Researcher: How does a nanobody grip a helix face made largely of alanines, with little to hold but an aspartate, a valine and a neighbouring strand? The target is a cyanobacterial anti-sigma factor antagonist.

Target sequence: MSVVVSTFQPMVIQPPETLDVSTAPVFQADLMAAIAASSADIWVDMAEVTSLDSAGLMALVTGLTRAQSLNREFYLCNVSSSARIVFELTQLDRIFAFKEESLPAKPLAA

Starting nanobody: QVQLQESGGGLVQPGGSLRLSCAASGTLSINGLYGWYRQAPGKERELVASIDGDGNTLYAESVEGRFTISRDNVKNTLYLQMNSLKPEDTAMYYCRDILGGSWGQGTQVTVSS

Predicted structure:
């Protein structure tokens, strides 16, 4: 007998290649919608992100804060070596949880 | 990748109603997240409403109680029912596959006093 205990898949959202002042507002809105959508944990797939500034970091912090207020886990996944340095220099690596090699290889297409 | 096409925009008086439609070229994902965004001249594009496959919704505070987002999984169409329209609702309205990242081309809503 199989019982569906949980079909809880993480809500995977992917920021644009450049996560900066020009793209952060829409990404933050996307992120808030994803957090509101279900009780699933939030996985932010950073695989495509090659450029990250303070606006992009603030969008991520805002999402983290919101997810925490709803008692939801919030993970950054596939963070490049260069992006990881930005988190370390800002000491934001101390507040984010990073997933190593556990995220699905690609986000769901259409 | 799903292609999205909005329709239903137009000119309406304050207090009026419009229903926007967003036809998808393929199946709306049951695990997907879709929404309506809008952009007024000189302003950033902002989320208006979103809906997931379970029917959970989110609305911007400025439209709560006046707008209703819905999805028809048979017709693969996303709707935005806009009631009690105000001049500040004037904007280009865009349909978005939030997790997939695609946008429609937009439909103009103009609320003229």
């Amino acid at each position: 007998m199989s019982v569906v205990v949980s079909t809880f898949q993480p809500m995977v959202i992917q920021p644009p290649e450049t996560l900066d002042v020009s793209t952060a507002p829409v990404f933050q809105a996307d992120l808030m919608a994803a957090i509101a959508a279900s009780s699933a944990d939030i996985w932010v797939d950073m695989a495509e992100v090659t450029s990250l500034d303070s606006a992009g970091l603030m969008a991520l912090v805002t999402g983290l804060t919101r997810a925490q207020s709803l008692n939801r886990e919030f993970y950054l996944c596939n963070v490049s070596s260069s992006a990881r340095i930005v988190f370390e220099l800002t000491q934001l690596d101390r507040i984010f949880a990073f997933k190593e090699e556990s995220l699905p290889a690609k986000p769901l297409a259409a | 990748q799903v292609q999205l096409q909005e329709s239903g925009g137009g000119l309406v008086q304050p207090g009026g109603s419009l229903r926007l439609s967003c036809a998808a070229s393929g199946t709306l994902s049951i695990n997907g997240l879709y929404g309506w965004y809008r952009q007024a001249p000189g302003k950033e594009r902002e989320l208006v409403a979103s809906i997931d496959g379970d029917g959970n919704t989110l609305y911007a505070e400025s439209v709560e109680g006046r707008f209703t987002i819905s999805r028809d999984n048979v017709k693969n169409t996303l709707y935005l029912q806009m009631n009690s329209l105000k001049p500040e609702d004037t904007a280009m309205y865009y349909c978005r596959d939030i997790l997939g990242g695609s946008w429609g081309q937009g439909t103009q809503v103009t609320v003229s006093s």

Modeller: The structures and binding changes here are a model's predictions, and none is an observation. Numbering runs sequentially along each chain, without an antibody scheme. Each variant is compared with the template, the best design so far.

Researcher: What does the nanobody swap p.Asn56Leu do in CDR2?

Modeller: It is predicted to bind much worse. Asn56 rests against target Ala37 and hydrogen-bonds to its backbone, whereas the variant cannot be placed reliably. Leucine's side chain cannot form that bond, which may explain the loss.

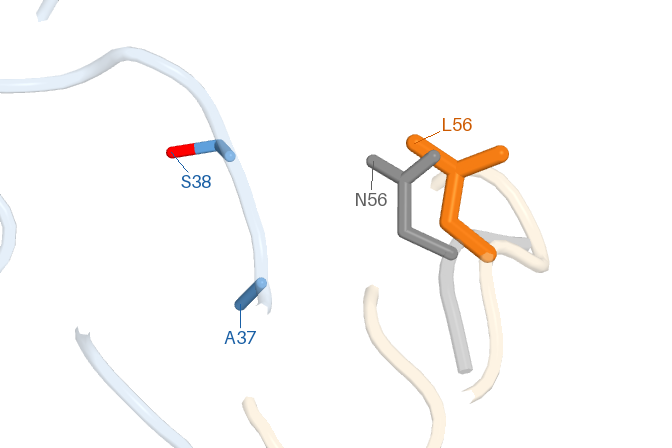
The p.Asn56Leu swap, overlaid on the template's pose near target Ala37 and Ser38, with the old side chain gray, the new one orange and target residues blue. Each close-up shows one of several predicted models, with close polar atoms joined by dashes; the description keeps to bonds found in a majority of the models.

Researcher: And p.Leu99His, in CDR3?

Modeller: The modelled interaction gets much weaker. Leu99 lies against Met11 on the target's strand, while histidine only grazes Met11 and Val12. A polar ring probably suits this greasy spot poorly.

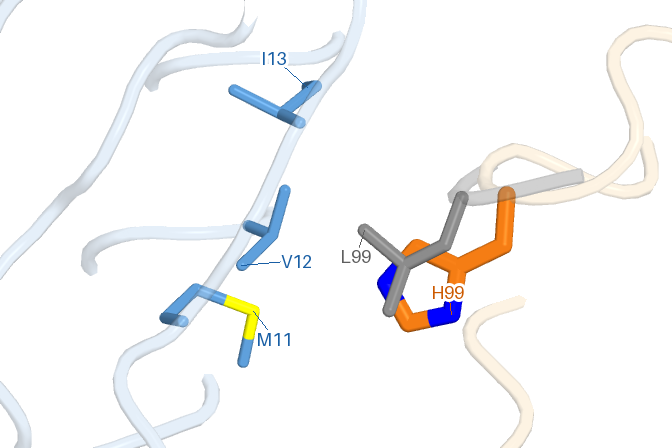
The p.Leu99His swap beside target Met11, Val12 and Ile13.

Researcher: What about p.Ser50Asn, in CDR2?

Modeller: That is computed to be very unfavorable. Ser50 just brushes target Ala33, and with asparagine no dependable arrangement emerges. There may be little spare room here.

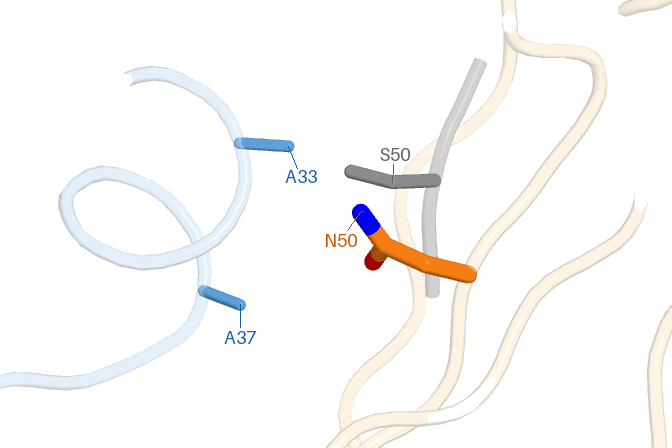
The p.Ser50Asn swap with target Ala33 and Ala37.

Researcher: How does p.Asp52Leu fare in the same loop?

Modeller: It is expected to be a weaker binder. Leucine keeps the aspartate's contact with target Ala37 and also reaches Met11, but nanobody Asn56 stops nestling against Ala37. The new contact may come at the neighbour's expense.

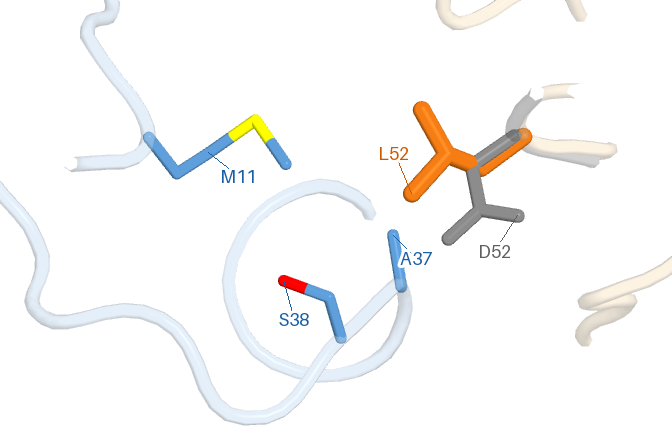
The p.Asp52Leu swap near target Met11, Ala37 and Ser38.

Researcher: And p.Leu58Ser, further along CDR2?

Modeller: It is predicted to be very harmful. Leu58 covers target Ala33 and Ala36, while serine holds on to nothing consistently. Nanobody Leu33 gains contact with target Ala37, and nanobody Arg96 settles against target Asp30, but Asn56 loses its hold on Ala37, hydrogen bond included. Alanines protrude so little that the binder presumably must supply the bulk.

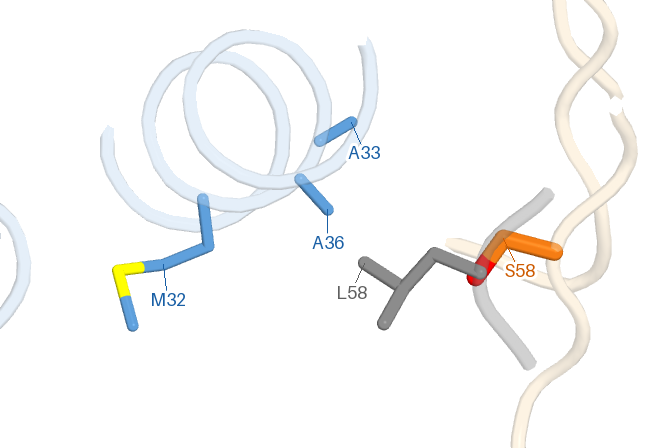
The p.Leu58Ser swap with target Met32, Ala33 and Ala36.

Researcher: What happens with p.Asp52Phe?

Modeller: Predicted binding is much worse. Aspartate sits against target Ala37, but the phenylalanine variant has no trustworthy placement. A rigid, hydrophobic ring may be hard to accommodate at the helix's end.

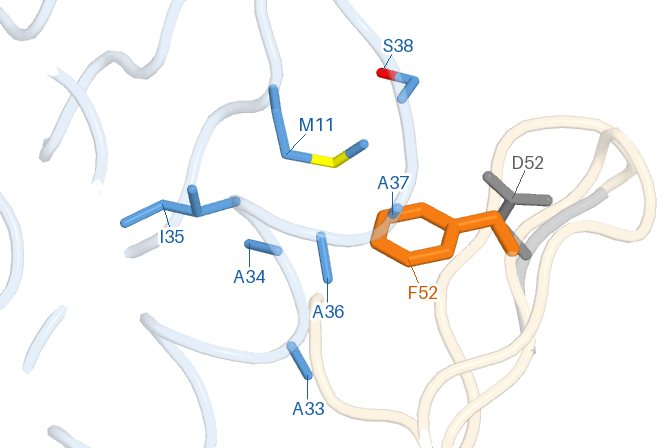
The p.Asp52Phe swap, overlaid on the template's pose near target Met11 and Ala33 through Ser38.

Researcher: And p.Asp52Ser?

Modeller: It is predicted to bind much better and becomes the template. Serine keeps the contact with target Ala37 and adds a hydrogen bond to its backbone. Nanobody Leu33 also reaches Ala37, and Leu58 meets target Met32. Helix ends like this expose carbonyl oxygens, which plausibly prefer a hydroxyl to a negative charge.

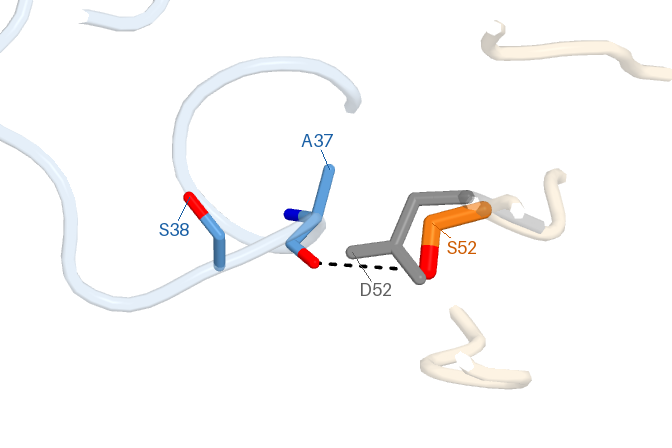
The p.Asp52Ser swap beside target Ala37 and Ser38.

Researcher: What does p.Ile98Lys do in CDR3?

Modeller: The swap is computed to be strongly unfavorable. Ile98 leans on target Asp30, so lysine might seem a natural partner, yet the model finds no convincing complex. Nanobody Arg96 already pairs with Asp30, and another positive charge could crowd it.

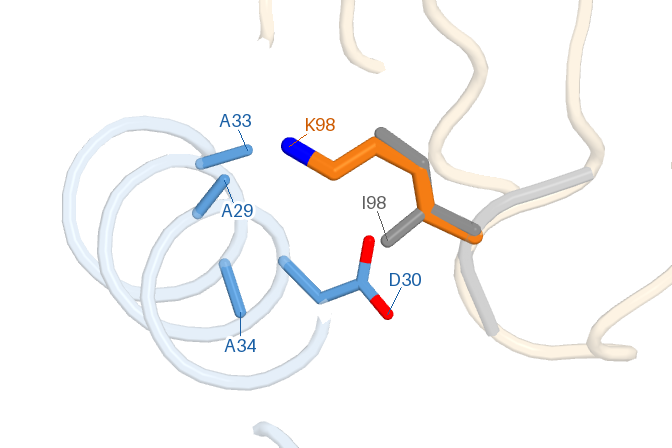
The p.Ile98Lys swap, overlaid on the template's pose near target Ala29, Asp30, Ala33 and Ala34.

Researcher: What about p.Arg96Leu, also in CDR3?

Modeller: The modelled interaction gets far weaker. Leucine cannot reproduce the salt bridge from Arg96 to target Asp30, and the binding geometry becomes uncertain. That suggests the charge pair anchors the nanobody.

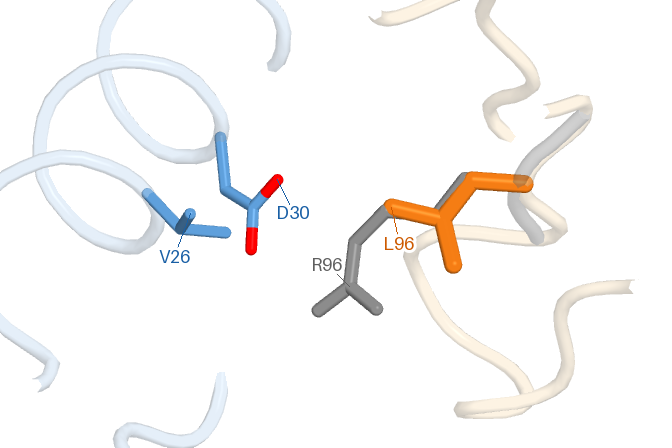
The p.Arg96Leu swap, overlaid on the template's pose near target Val26 and Asp30.

Researcher: And p.Ile98Arg?

Modeller: It is expected to be a much weaker binder. Isoleucine's contact with target Asp30 gives way to an unresolved placement, as with lysine. Long, positive side chains seem ill suited beside Arg96.

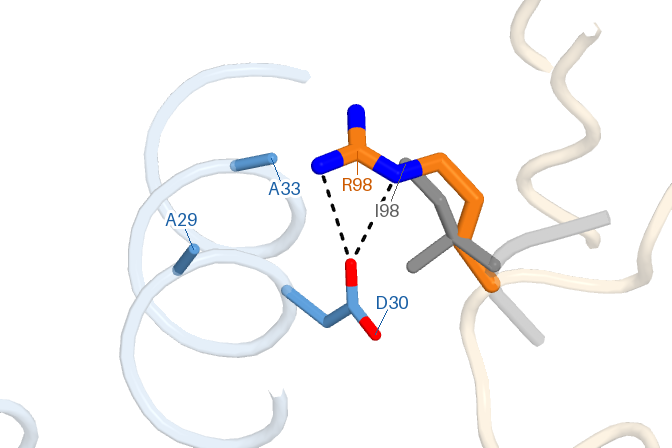
The p.Ile98Arg swap with target Ala29, Asp30 and Ala33.

Researcher: How does p.Leu99Phe compare?

Modeller: It is predicted to bind worse. Both side chains lie against target Met11, so the contacts don't explain the drop. With histidine also losing, leucine's shape may fit better than a ring.

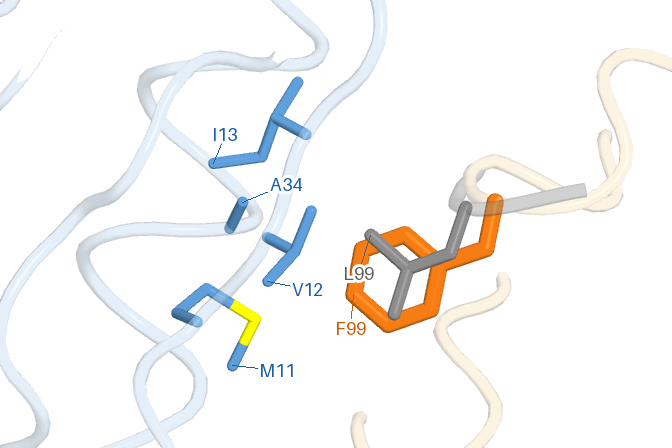
The p.Leu99Phe swap near target Met11, Val12, Ile13 and Ala34.

Researcher: What about p.Ile98Gln?

Modeller: That is predicted to be helpful, and it joins Ser52 in the template. Glutamine keeps isoleucine's contact with target Asp30 and adds a hydrogen bond, probably satisfying the carboxylate without bringing another charge. In the framework, Tyr37 now presses against target Val26 and bonds to its backbone, while Leu47 meets target Ala29. In exchange, nanobody Leu33 and Ser52 loosen from Ala37, and Leu58 leaves Met32.

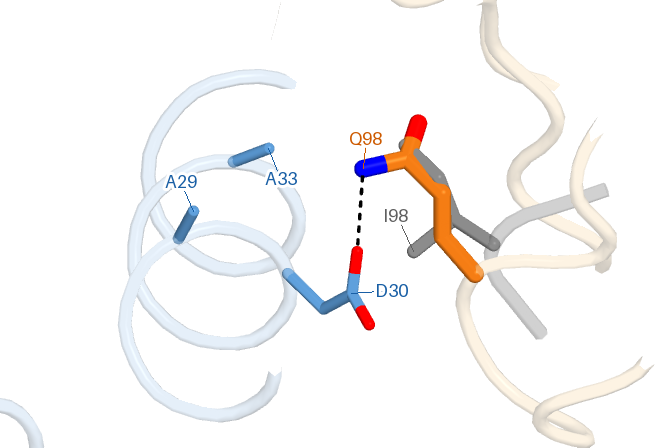
The p.Ile98Gln swap with target Ala29, Asp30 and Ala33.

Researcher: And p.Arg96Glu?

Modeller: Predicted binding is far worse. In this template, Arg96 lies against target Val26 and Asp30, salt-bridging the latter. Glutamate keeps no lasting contact, and the nanobody docks differently, as might follow from repulsion by Asp30.

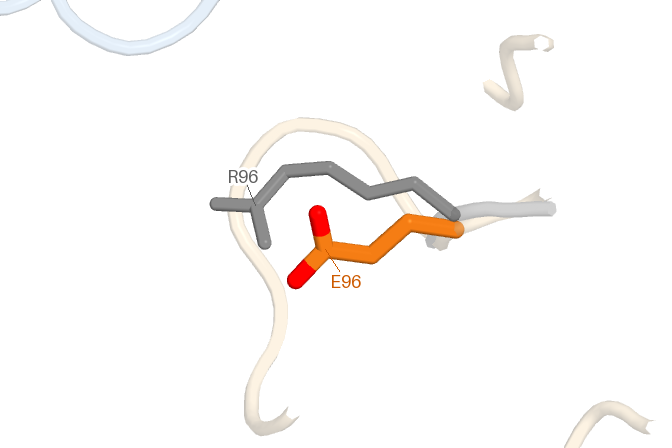
The p.Arg96Glu swap, with the template overlaid on the variant's pose.

Researcher: What does p.Gly32Ser do in CDR1?

Modeller: It is predicted to be harmless but no help, so glycine stays. Either residue only skims target Met11, leaving the hydroxyl little to contribute.

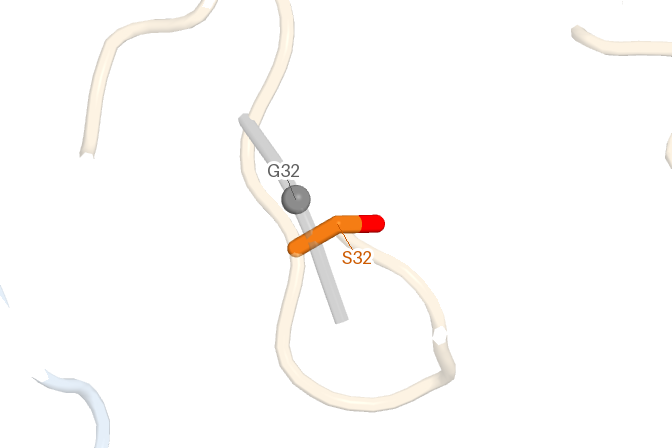
A close-up of the p.Gly32Ser swap.

Researcher: And p.Ser52Lys?

Modeller: The modelled interaction is about as strong, and serine stays. Ser52 by now only brushes target Ala37, while lysine extends along Met11, Ala37 and Ser38. Since a long side chain is tolerated, size alone cannot explain the leucine and phenylalanine results. The position seems to prefer polarity without negative charge.

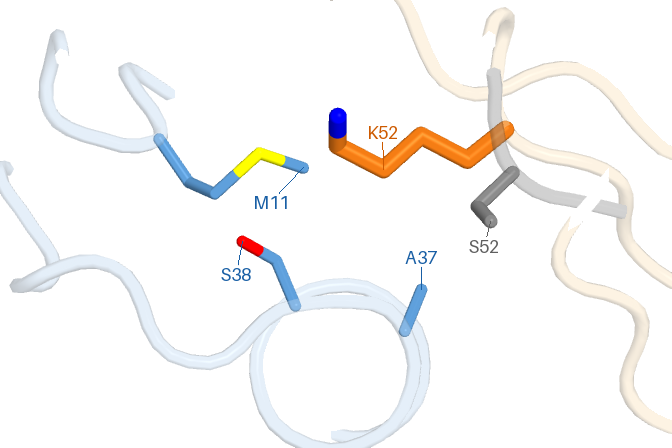
The p.Ser52Lys swap near target Met11, Ala37 and Ser38.

Researcher: How about p.Ser50Val?

Modeller: It is computed to be very unfavorable. Serine's light touch on target Ala33 is replaced by a faint one on Leu92, as the nanobody takes up another position. Valine and asparagine differ in polarity but are both larger than serine, which points to limited space.

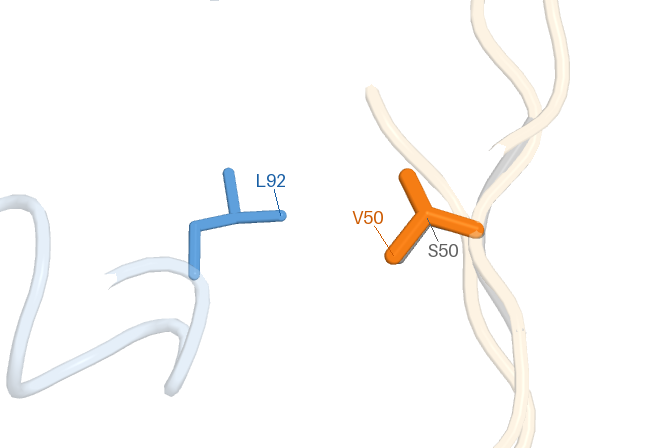
The p.Ser50Val swap near target Leu92, with the template overlaid on the variant's pose.

Researcher: What does p.Arg96Leu do with Gln98 present?

Modeller: It is again expected to be a much weaker binder. Arginine's salt bridge to target Asp30 and contact with Val26 vanish, leucine finds no stable partner, and the docking shifts. Gln98 apparently cannot stand in for the charge pair.

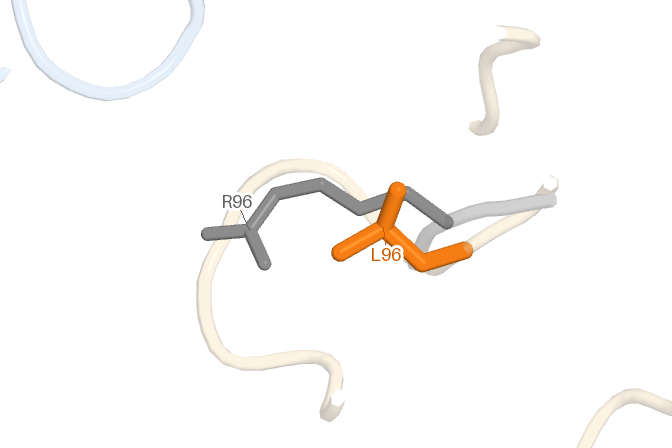
The p.Arg96Leu swap in the Gln98 background, with the template overlaid on the variant's pose.

Researcher: Which design comes out best overall?

Modeller: The one carrying p.Asp52Ser and p.Ile98Gln. It is predicted to bind much better than the start, with a confidently modelled interface.

Its sequence is: QVQLQESGGGLVQPGGSLRLSCAASGTLSINGLYGWYRQAPGKERELVASISGDGNTLYAESVEGRFTISRDNVKNTLYLQMNSLKPEDTAMYYCRDQLGGSWGQGTQVTVSS

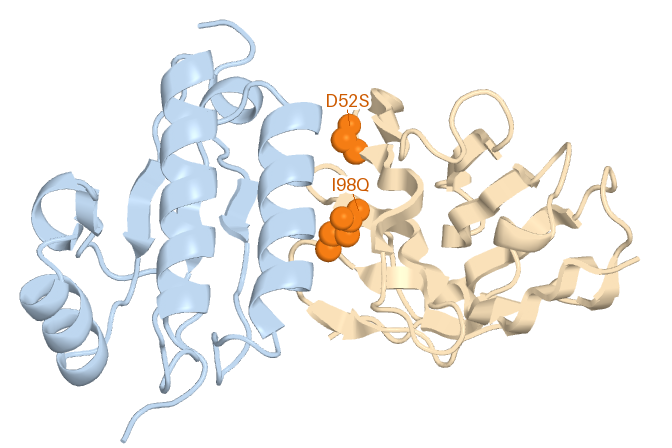
The whole final complex, with the target pale blue, the nanobody pale orange and the side chains that differ from the start as orange spheres.

Researcher: So what does this target want from a binder?

Modeller: The predictions favor surrounding target Asp30 with a positive Arg96 and neutral hydrogen-bond donors, Gln98 and Tyr37. They favor hydrophobic cover for the helix: Leu58 over Ala33, Ala36 and Ala37, alongside the untested Leu33 over Ala33 and Ala34, Leu47 at Ala29 and Trp103 at Val26. Asn56 supplies a hydrogen bond to the backbone of target Ala37. Leu99 serves the strand, finally resting on target Ile13 and bonding backbone to backbone with Gln14.

On the nanobody, they favor a small residue at 50 and a polar, non-acidic one at 52. They argue against losing Arg96 or Asn56, shrinking Leu58, adding positive charge at 98, placing rings at 99 or putting hydrophobic bulk at 52.